The target is a PIG-L family deacetylase from Staphylococcus: MRRSVLAIGAHPDDIEIGCGGTLLRLIKKGYDVYLVIMTNGENWQCKTKNVRILEQEEASRYLLANHTFYLNCRDGYMQKDPVVIDQLSEIIEEVNPEIIFTHYHSDYHQDHQTTYQVTSASAKKRTLYLYESVTSKHFTPDTFYDISSEYNHKQHLIGLHHSQIVKYSQRNDSLYSRVSAYNIRHGLEIGVEYAEGFVTERARLDKLI

The starting design is a 74-residue minibinder: SERARHLRRMFEGLSPAGQRIYQEFKGLFEDYEEHEKALTFLSYLSNEEAEDLAKNEPELLEELMYKYSKRGRQ

Folding the sequences together gives this model.
Amino acid sequence: MRRSVLAIGAHPDDIEIGCGGTLLRLIKKGYDVYLVIMTNGENWQCKTKNVRILEQEEASRYLLANHTFYLNCRDGYMQKDPVVIDQLSEIIEEVNPEIIFTHYHSDYHQDHQTTYQVTSASAKKRTLYLYESVTSKHFTPDTFYDISSEYNHKQHLIGLHHSQIVKYSQRNDSLYSRVSAYNIRHGLEIGVEYAEGFVTERARLDKLI
Amino acid sequence: SERARHLRRMFEGLSPAGQRIYQEFKGLFEDYEEHEKALTFLSYLSNEEAEDLAKNEPELLEELMYKYSKRGRQ
């Protein structure tokens, strides 16, 4: 039986930020990794269309993802839409993942909240872990995965989203530093150098990694 | 070519054990993409992880080299 996991994010980079290290560990263990990206992360104001999708393709290639699904929802305007829930349900049935990862339910970004809502409705009784984003509110993880050995590769994975690295740099900020801070903080929770933290929505003990 | 230089850079970036694994299995890889995917997987491994996998889990190593180099070929 194939062992597979599905990670779902609203925009290109969300998955790599939230659980990129965990996915790298799972690749080392032989899991099939599938990604769903809900939007292209660009509005009509963006001068170069598809930049973030191309960056996601590079990240997916580096991650050795088995496949990345793009749902083409409208960036910034996602809704809890039965059509989207049906699309996700079909992908979930096709992939048959042991574990689903998606956004924490409380977030300043509307697309992150909506992605959680449609995923929760589509996931049914499968194991579901919720990852952190830069905009998560009151994220209080109960489950942690040691990513100390994968941390440098995670930072490389984040760097493949070059447009986002530049965006933070132009604001005199660092996406690398923000993600590093989260991973160091979660590492402290379990006594390792770096970890990714999750909130458990549903866990089947027979599907633990 | 640019592709050949890229693969060489990836190989040179591997740990010593990663390089030995690549050389052992490179006959499995048929084109640029298969070589690149294999090198990408091996780049995840520290020297210690690569040595441990080769010594203690040789059947798993062979399975993973095949799986990740051939991904998307079905």

The site combines a hydrophobic patch, formed by the target's L24, I27, Y62 and L64, with a polar rim. That rim includes K28, K29, S149, E150 and H153 on helices, D32 on a strand, and R2, G30, Y31 and N66 in loops. All structures and changes in binding described here are computed predictions, and none has been checked by measurement.

At the start, the binder's third helix lays K37, T40, F41 and Y44 across the patch. L45 in the following loop and E49 on the fourth helix both meet the target's K28. Near the binder's C-terminus, K67, Y68 and R71 form hydrogen bonds to the target's backbone, and the two basic residues pair with its D32. Each step mutates the best design so far, called the parent.

The first step, L45Y, is predicted to improve binding. Like the leucine, the tyrosine rests against the target's K28, and its ring may offer a broader surface to the lysine's hydrocarbon stem. Nearby, binder E49 gains a hydrogen bond to target S149 and no longer sits close to the like charge of E150, though binder F41 and Y44 each lose a contact. The L45Y design becomes the parent.

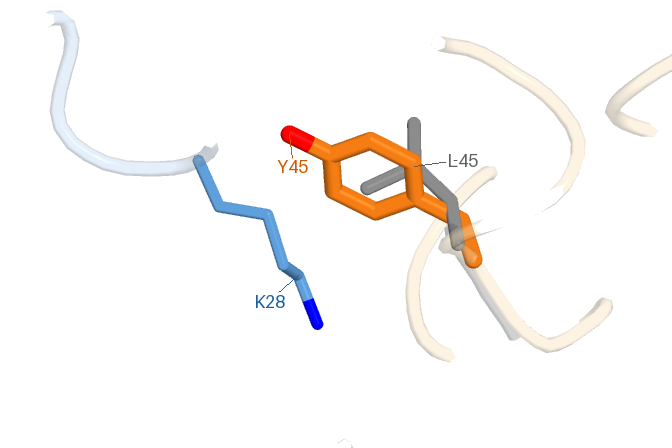
L45Y beside the target's K28, with the old side chain in gray, the new one in orange and the target in blue. Each close-up shows one of several predicted models, with close polar atoms joined by dashes; the text counts only contacts that most of the models share.

Y44E, on the third helix, is predicted to destabilize the complex severely. The parent's tyrosine touches the target's L24, I27, K28, Y62 and L64, and forms hydrogen bonds with H153 and the backbone of Y62. With glutamate, the binder cannot be placed reliably, plausibly because burying a charge in this greasy patch is costly.

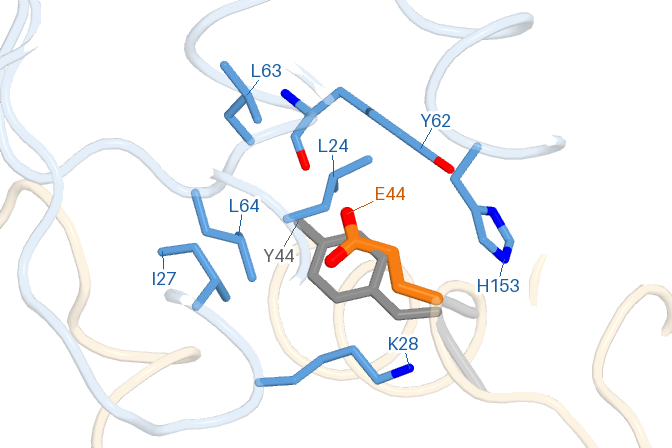
Y44E overlaid on the parent's pose, among target L24, I27, K28, Y62, L64 and H153.

Y44V is predicted to impair binding. Valine is hydrophobic but short, and of the tyrosine's partners it reaches only the target's K28. Farther away, binder Y68 loses its hold on target I27, and binder K67 its hydrogen bond to G30. Being nonpolar is apparently not enough at position 44.

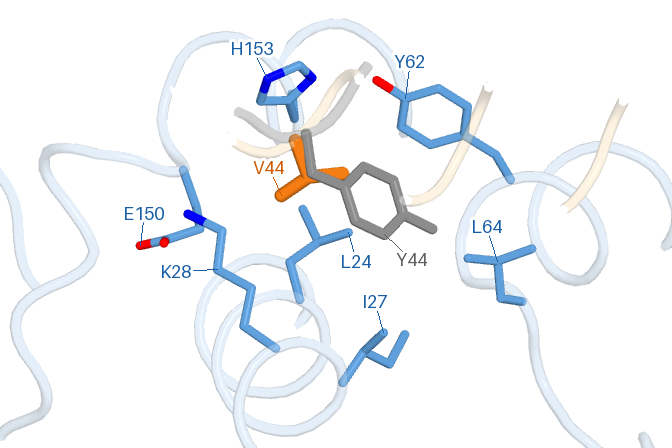
Y44V with target L24, I27, K28, Y62, L64, E150 and H153.

On the fifth helix, K67E is predicted to destabilize the complex. The lysine makes a salt bridge with the target's D32 and a hydrogen bond to the backbone of G30. Glutamate gives up both, and its new contact with target R2 seems a poor exchange.

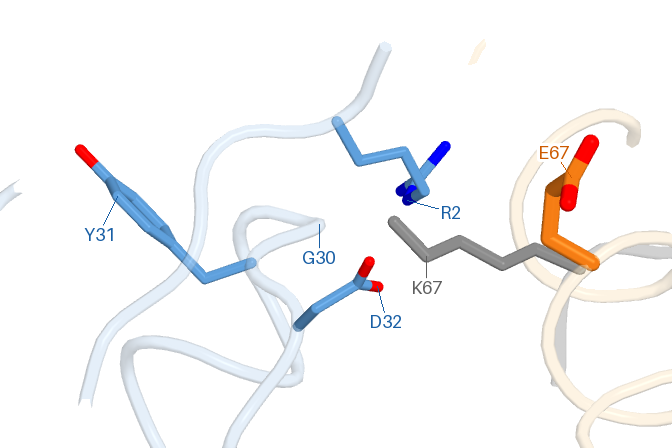
K67E near target R2, G30, Y31 and D32.

The pair E49K/K67M is predicted to impair binding sharply. It removes two salt bridges, from binder E49 to target K28 and from binder K67 to target D32, and no dependable bound structure emerges. A lysine at 49 might also repel K28, but this step cannot divide the blame between the mutations.

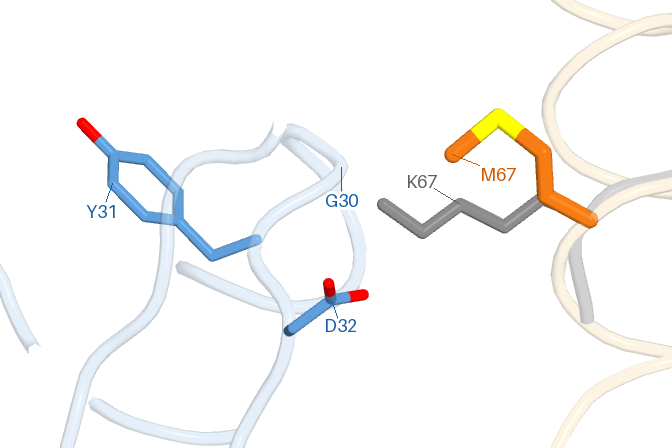
K67M overlaid on the parent's pose, with target G30, Y31 and D32.

With K67R/R71M, predicted binding stays about the same. Arginine 67 keeps the hydrogen bond to the target's G30 but sits near the positive R2. Methionine 71, in the binder's tail, replaces polar bonds with packing against target L64, A65 and N66. Both salt bridges to D32 disappear, so they seem dispensable when other contacts compensate. Neither mutation is carried forward.

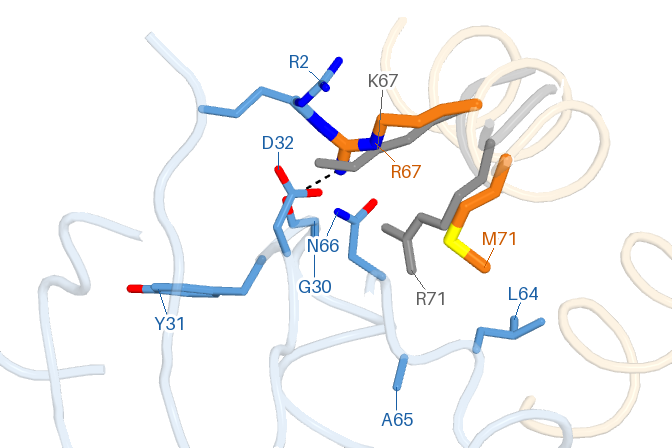
K67R/R71M with target R2, G30, D32, L64, A65 and N66.

E49M, on the fourth helix, is predicted to destabilize the complex greatly. The glutamate pairs with the target's K28 and hydrogen-bonds to S149. Methionine has a similar reach but no charge, and the variant finds no convincing binding position. This suggests that the carboxylate matters more than the length.

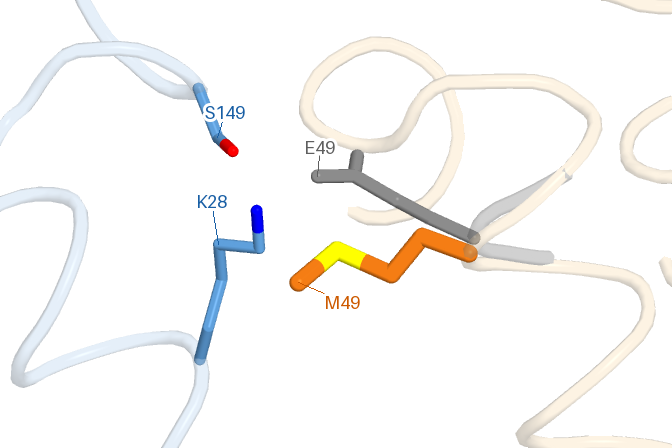
E49M overlaid on the parent's pose, beside target K28 and S149.

Back on the third helix, Y44M is predicted to impair binding. Methionine still touches the target's L24, I27, K28 and L64, but loses Y62 and H153, while binder E49 loses its hydrogen bond to target S149. A slim, flexible chain probably fills this space less well than a flat ring.

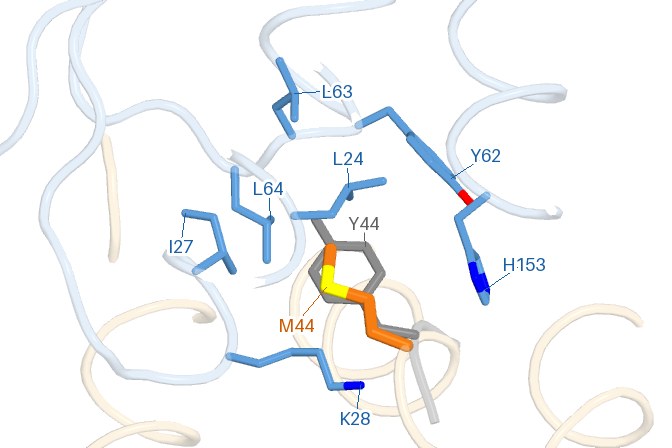
Y44M among target L24, I27, K28, Y62, L64 and H153.

E49L is predicted to impair binding severely. Leucine suits a helix, but it can supply neither the salt bridge to the target's K28 nor the hydrogen bond to S149, and the binder's placement becomes uncertain. Two different nonpolar replacements now point to a need for glutamate's polar contacts.

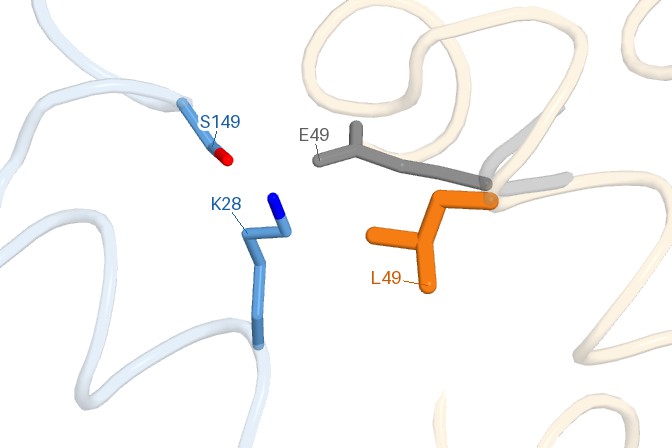
E49L overlaid on the parent's pose, next to target K28 and S149.

S43I, on the third helix, is predicted to destabilize the complex. The backbone hydrogen bond to the target's H153 survives, isoleucine adds packing against that histidine, and binder Y44 gains a backbone hydrogen bond to target K28. The contacts do not explain this result.

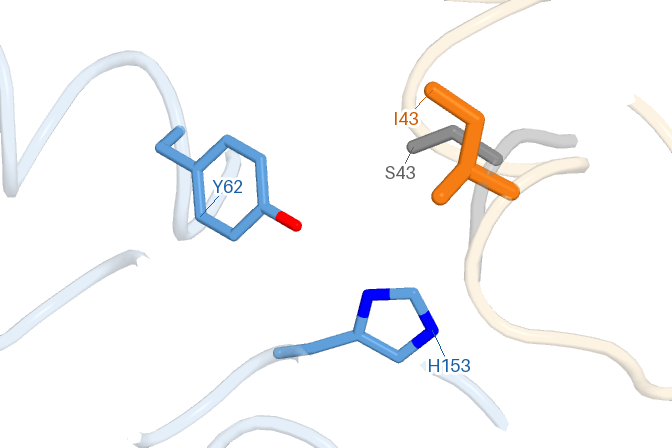
S43I with target Y62 and H153.

Together, Y45E/R71E are predicted to destabilize the complex strongly. In the parent, Y45 lies against the target's K28, while R71 pairs with D32 and bonds to L64 and N66. The variant yields no trustworthy arrangement to inspect. Losing the ring could hurt, as could bringing an acid toward D32, and the two effects are not separated here.

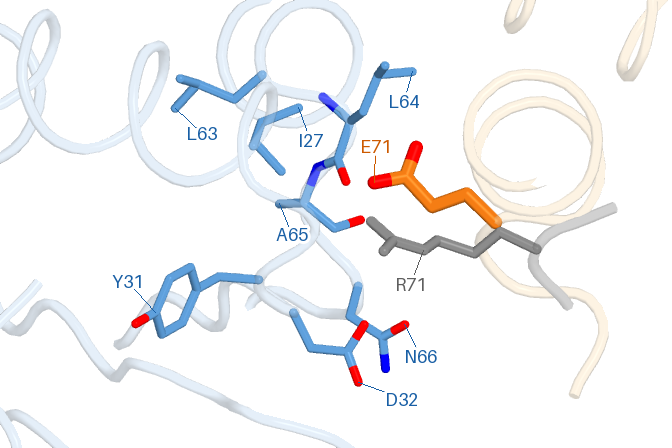
R71E overlaid on the parent's pose, with target residues including D32, L64, A65 and N66.

Y44T is predicted to impair binding greatly. Threonine makes only a backbone hydrogen bond to the target's K28, with none of the tyrosine's packing. As with valine, binder K67 and Y68 lose contacts with target G30 and I27. Threonine resembles valine in shape, so its larger penalty may reflect polarity on top of small size.

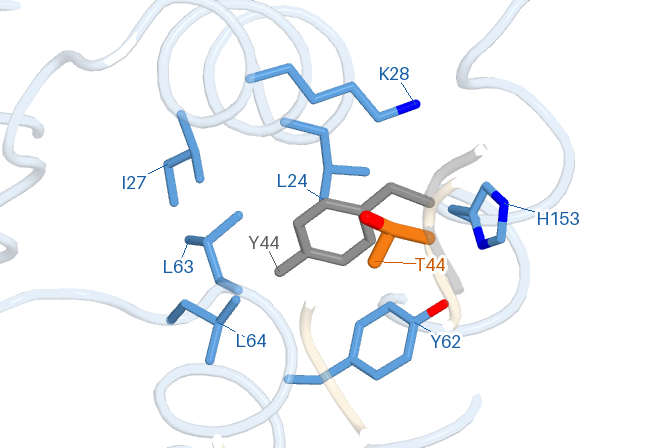
Y44T among target L24, I27, K28, Y62, L64 and H153.

Y44M/Y45L, which restores the starting leucine at 45, is predicted to destabilize the complex. The leucine still meets the target's K28, but methionine now misses I27 as well as Y62 and H153. Binder E33 and E36 gain salt bridges to target R61, although binder K37 brings a like charge close to it. These peripheral gains apparently cannot replace the two rings.

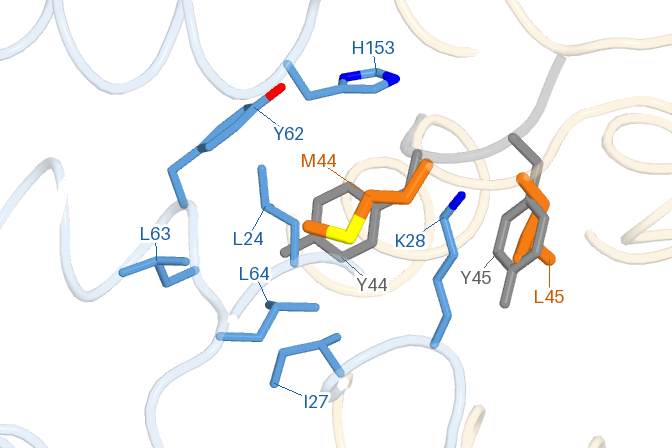
Y44M/Y45L with target L24, I27, K28, Y62, L64 and H153.

In the loop, Y45K is predicted to impair binding drastically. No reliable bound structure is obtained. Leucine and tyrosine both offer the target's K28 an uncharged surface, whereas lysine would put one positive charge beside another, a likely source of the damage.

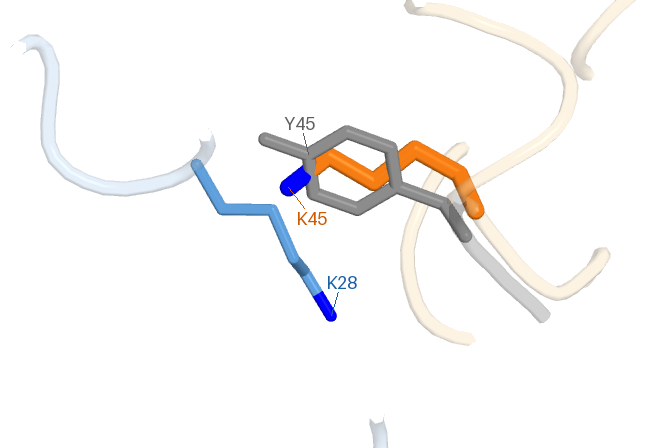
Y45K overlaid on the parent's pose, beside target K28.

Y44F/Y66R is predicted to stabilize the complex substantially. Phenylalanine gives up the hydrogen bond to the backbone of the target's Y62, but keeps all the tyrosine's packing partners and adds H153 to them. Binder F44 and Y45 each gain a hydrogen bond with target K28, while binder K67 and Y68 release G30 and I27. Position 66, on the binder's fifth helix, has no lasting target contact before or after. The ring may settle better without its hydroxyl, but an indirect effect of R66 cannot be excluded. Both mutations join L45Y in the new parent.

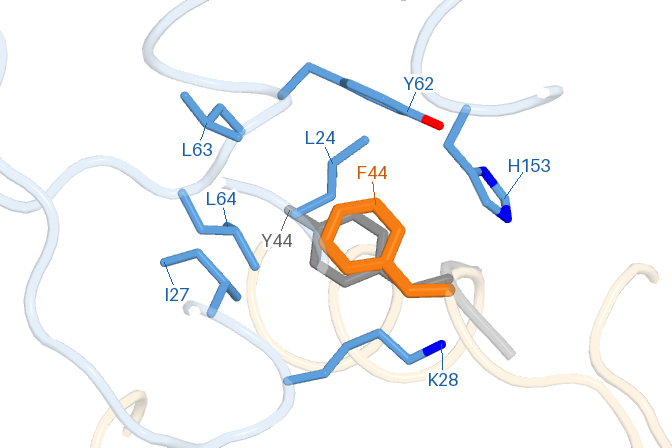
Y44F among target L24, I27, K28, Y62, L64 and H153.

E63Y, on the fifth helix, leaves predicted binding essentially unchanged. The glutamate only grazes the target's R2, and the tyrosine only brushes G30. This position seems too peripheral for the swap to matter, and the parent stays as it is.

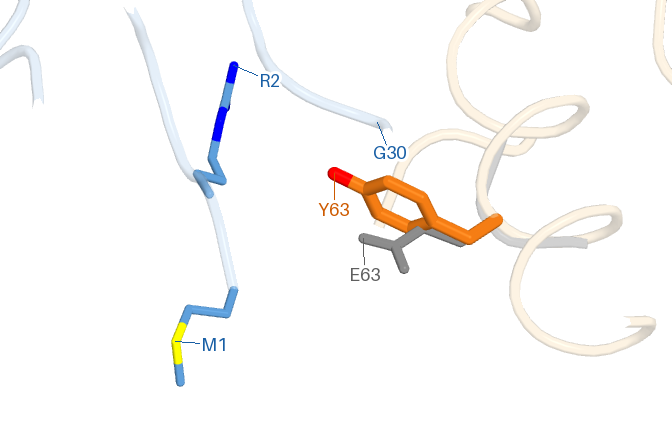
E63Y near target M1, R2 and G30.

F41L, on the third helix, is predicted to improve binding. Phenylalanine touches the target's I27, K28 and L64, whereas leucine keeps only L64. Meanwhile, binder L60 comes to rest against target K29. The smaller side chain may let the fifth helix settle closer, and the mutation is kept.

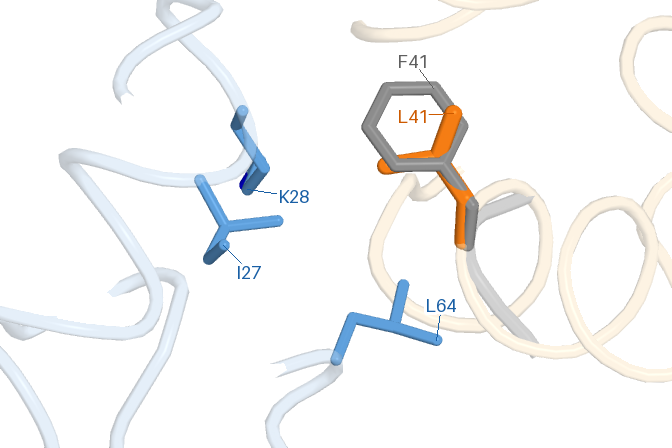
F41L with target I27, K28 and L64.

The best design overall carries F41L/Y44F/L45Y/Y66R and is predicted to bind far better than the start, with a confidently modelled interface: SERARHLRRMFEGLSPAGQRIYQEFKGLFEDYEEHEKALTLLSFYSNEEAEDLAKNEPELLEELMRKYSKRGRQ

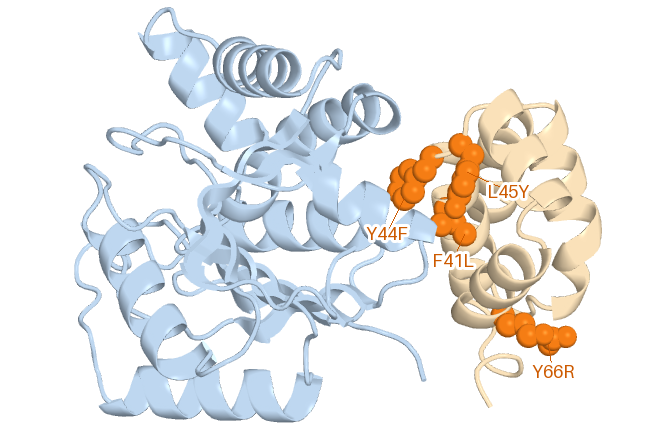
The whole final complex, with the target in pale blue, the binder in pale orange and the side chains that differ from the start as orange spheres.

The predictions favor an aromatic anchor at binder position 44, set among the target's L24, I27, K28, Y62, L64 and H153. Phenylalanine appears in the best design, though it is only tested alongside Y66R. Methionine and valine fall short of tyrosine, and threonine and glutamate fall far short. Around the anchor, binder K37, T40, L41 and Y68 cover the target's L64, with leucine preferred to phenylalanine at 41. At neighboring position 43, serine is preferred to isoleucine.

The target's K28 is the other focus. The models favor an uncharged surface against it at binder position 45, tyrosine over leucine, and a glutamate at 49 to pair with its charge and bond to target S149. Lysine at 45 and nonpolar residues at 49 are the changes to avoid.

The edge around the target's D32 looks more forgiving. Lysine at binder position 67 is favored over glutamate, but K67R/R71M is tolerated, and binder R71 is not among the final design's contacts. Predicted binding rests mainly on a ring in the hydrophobic patch and well-matched partners for the target's K28.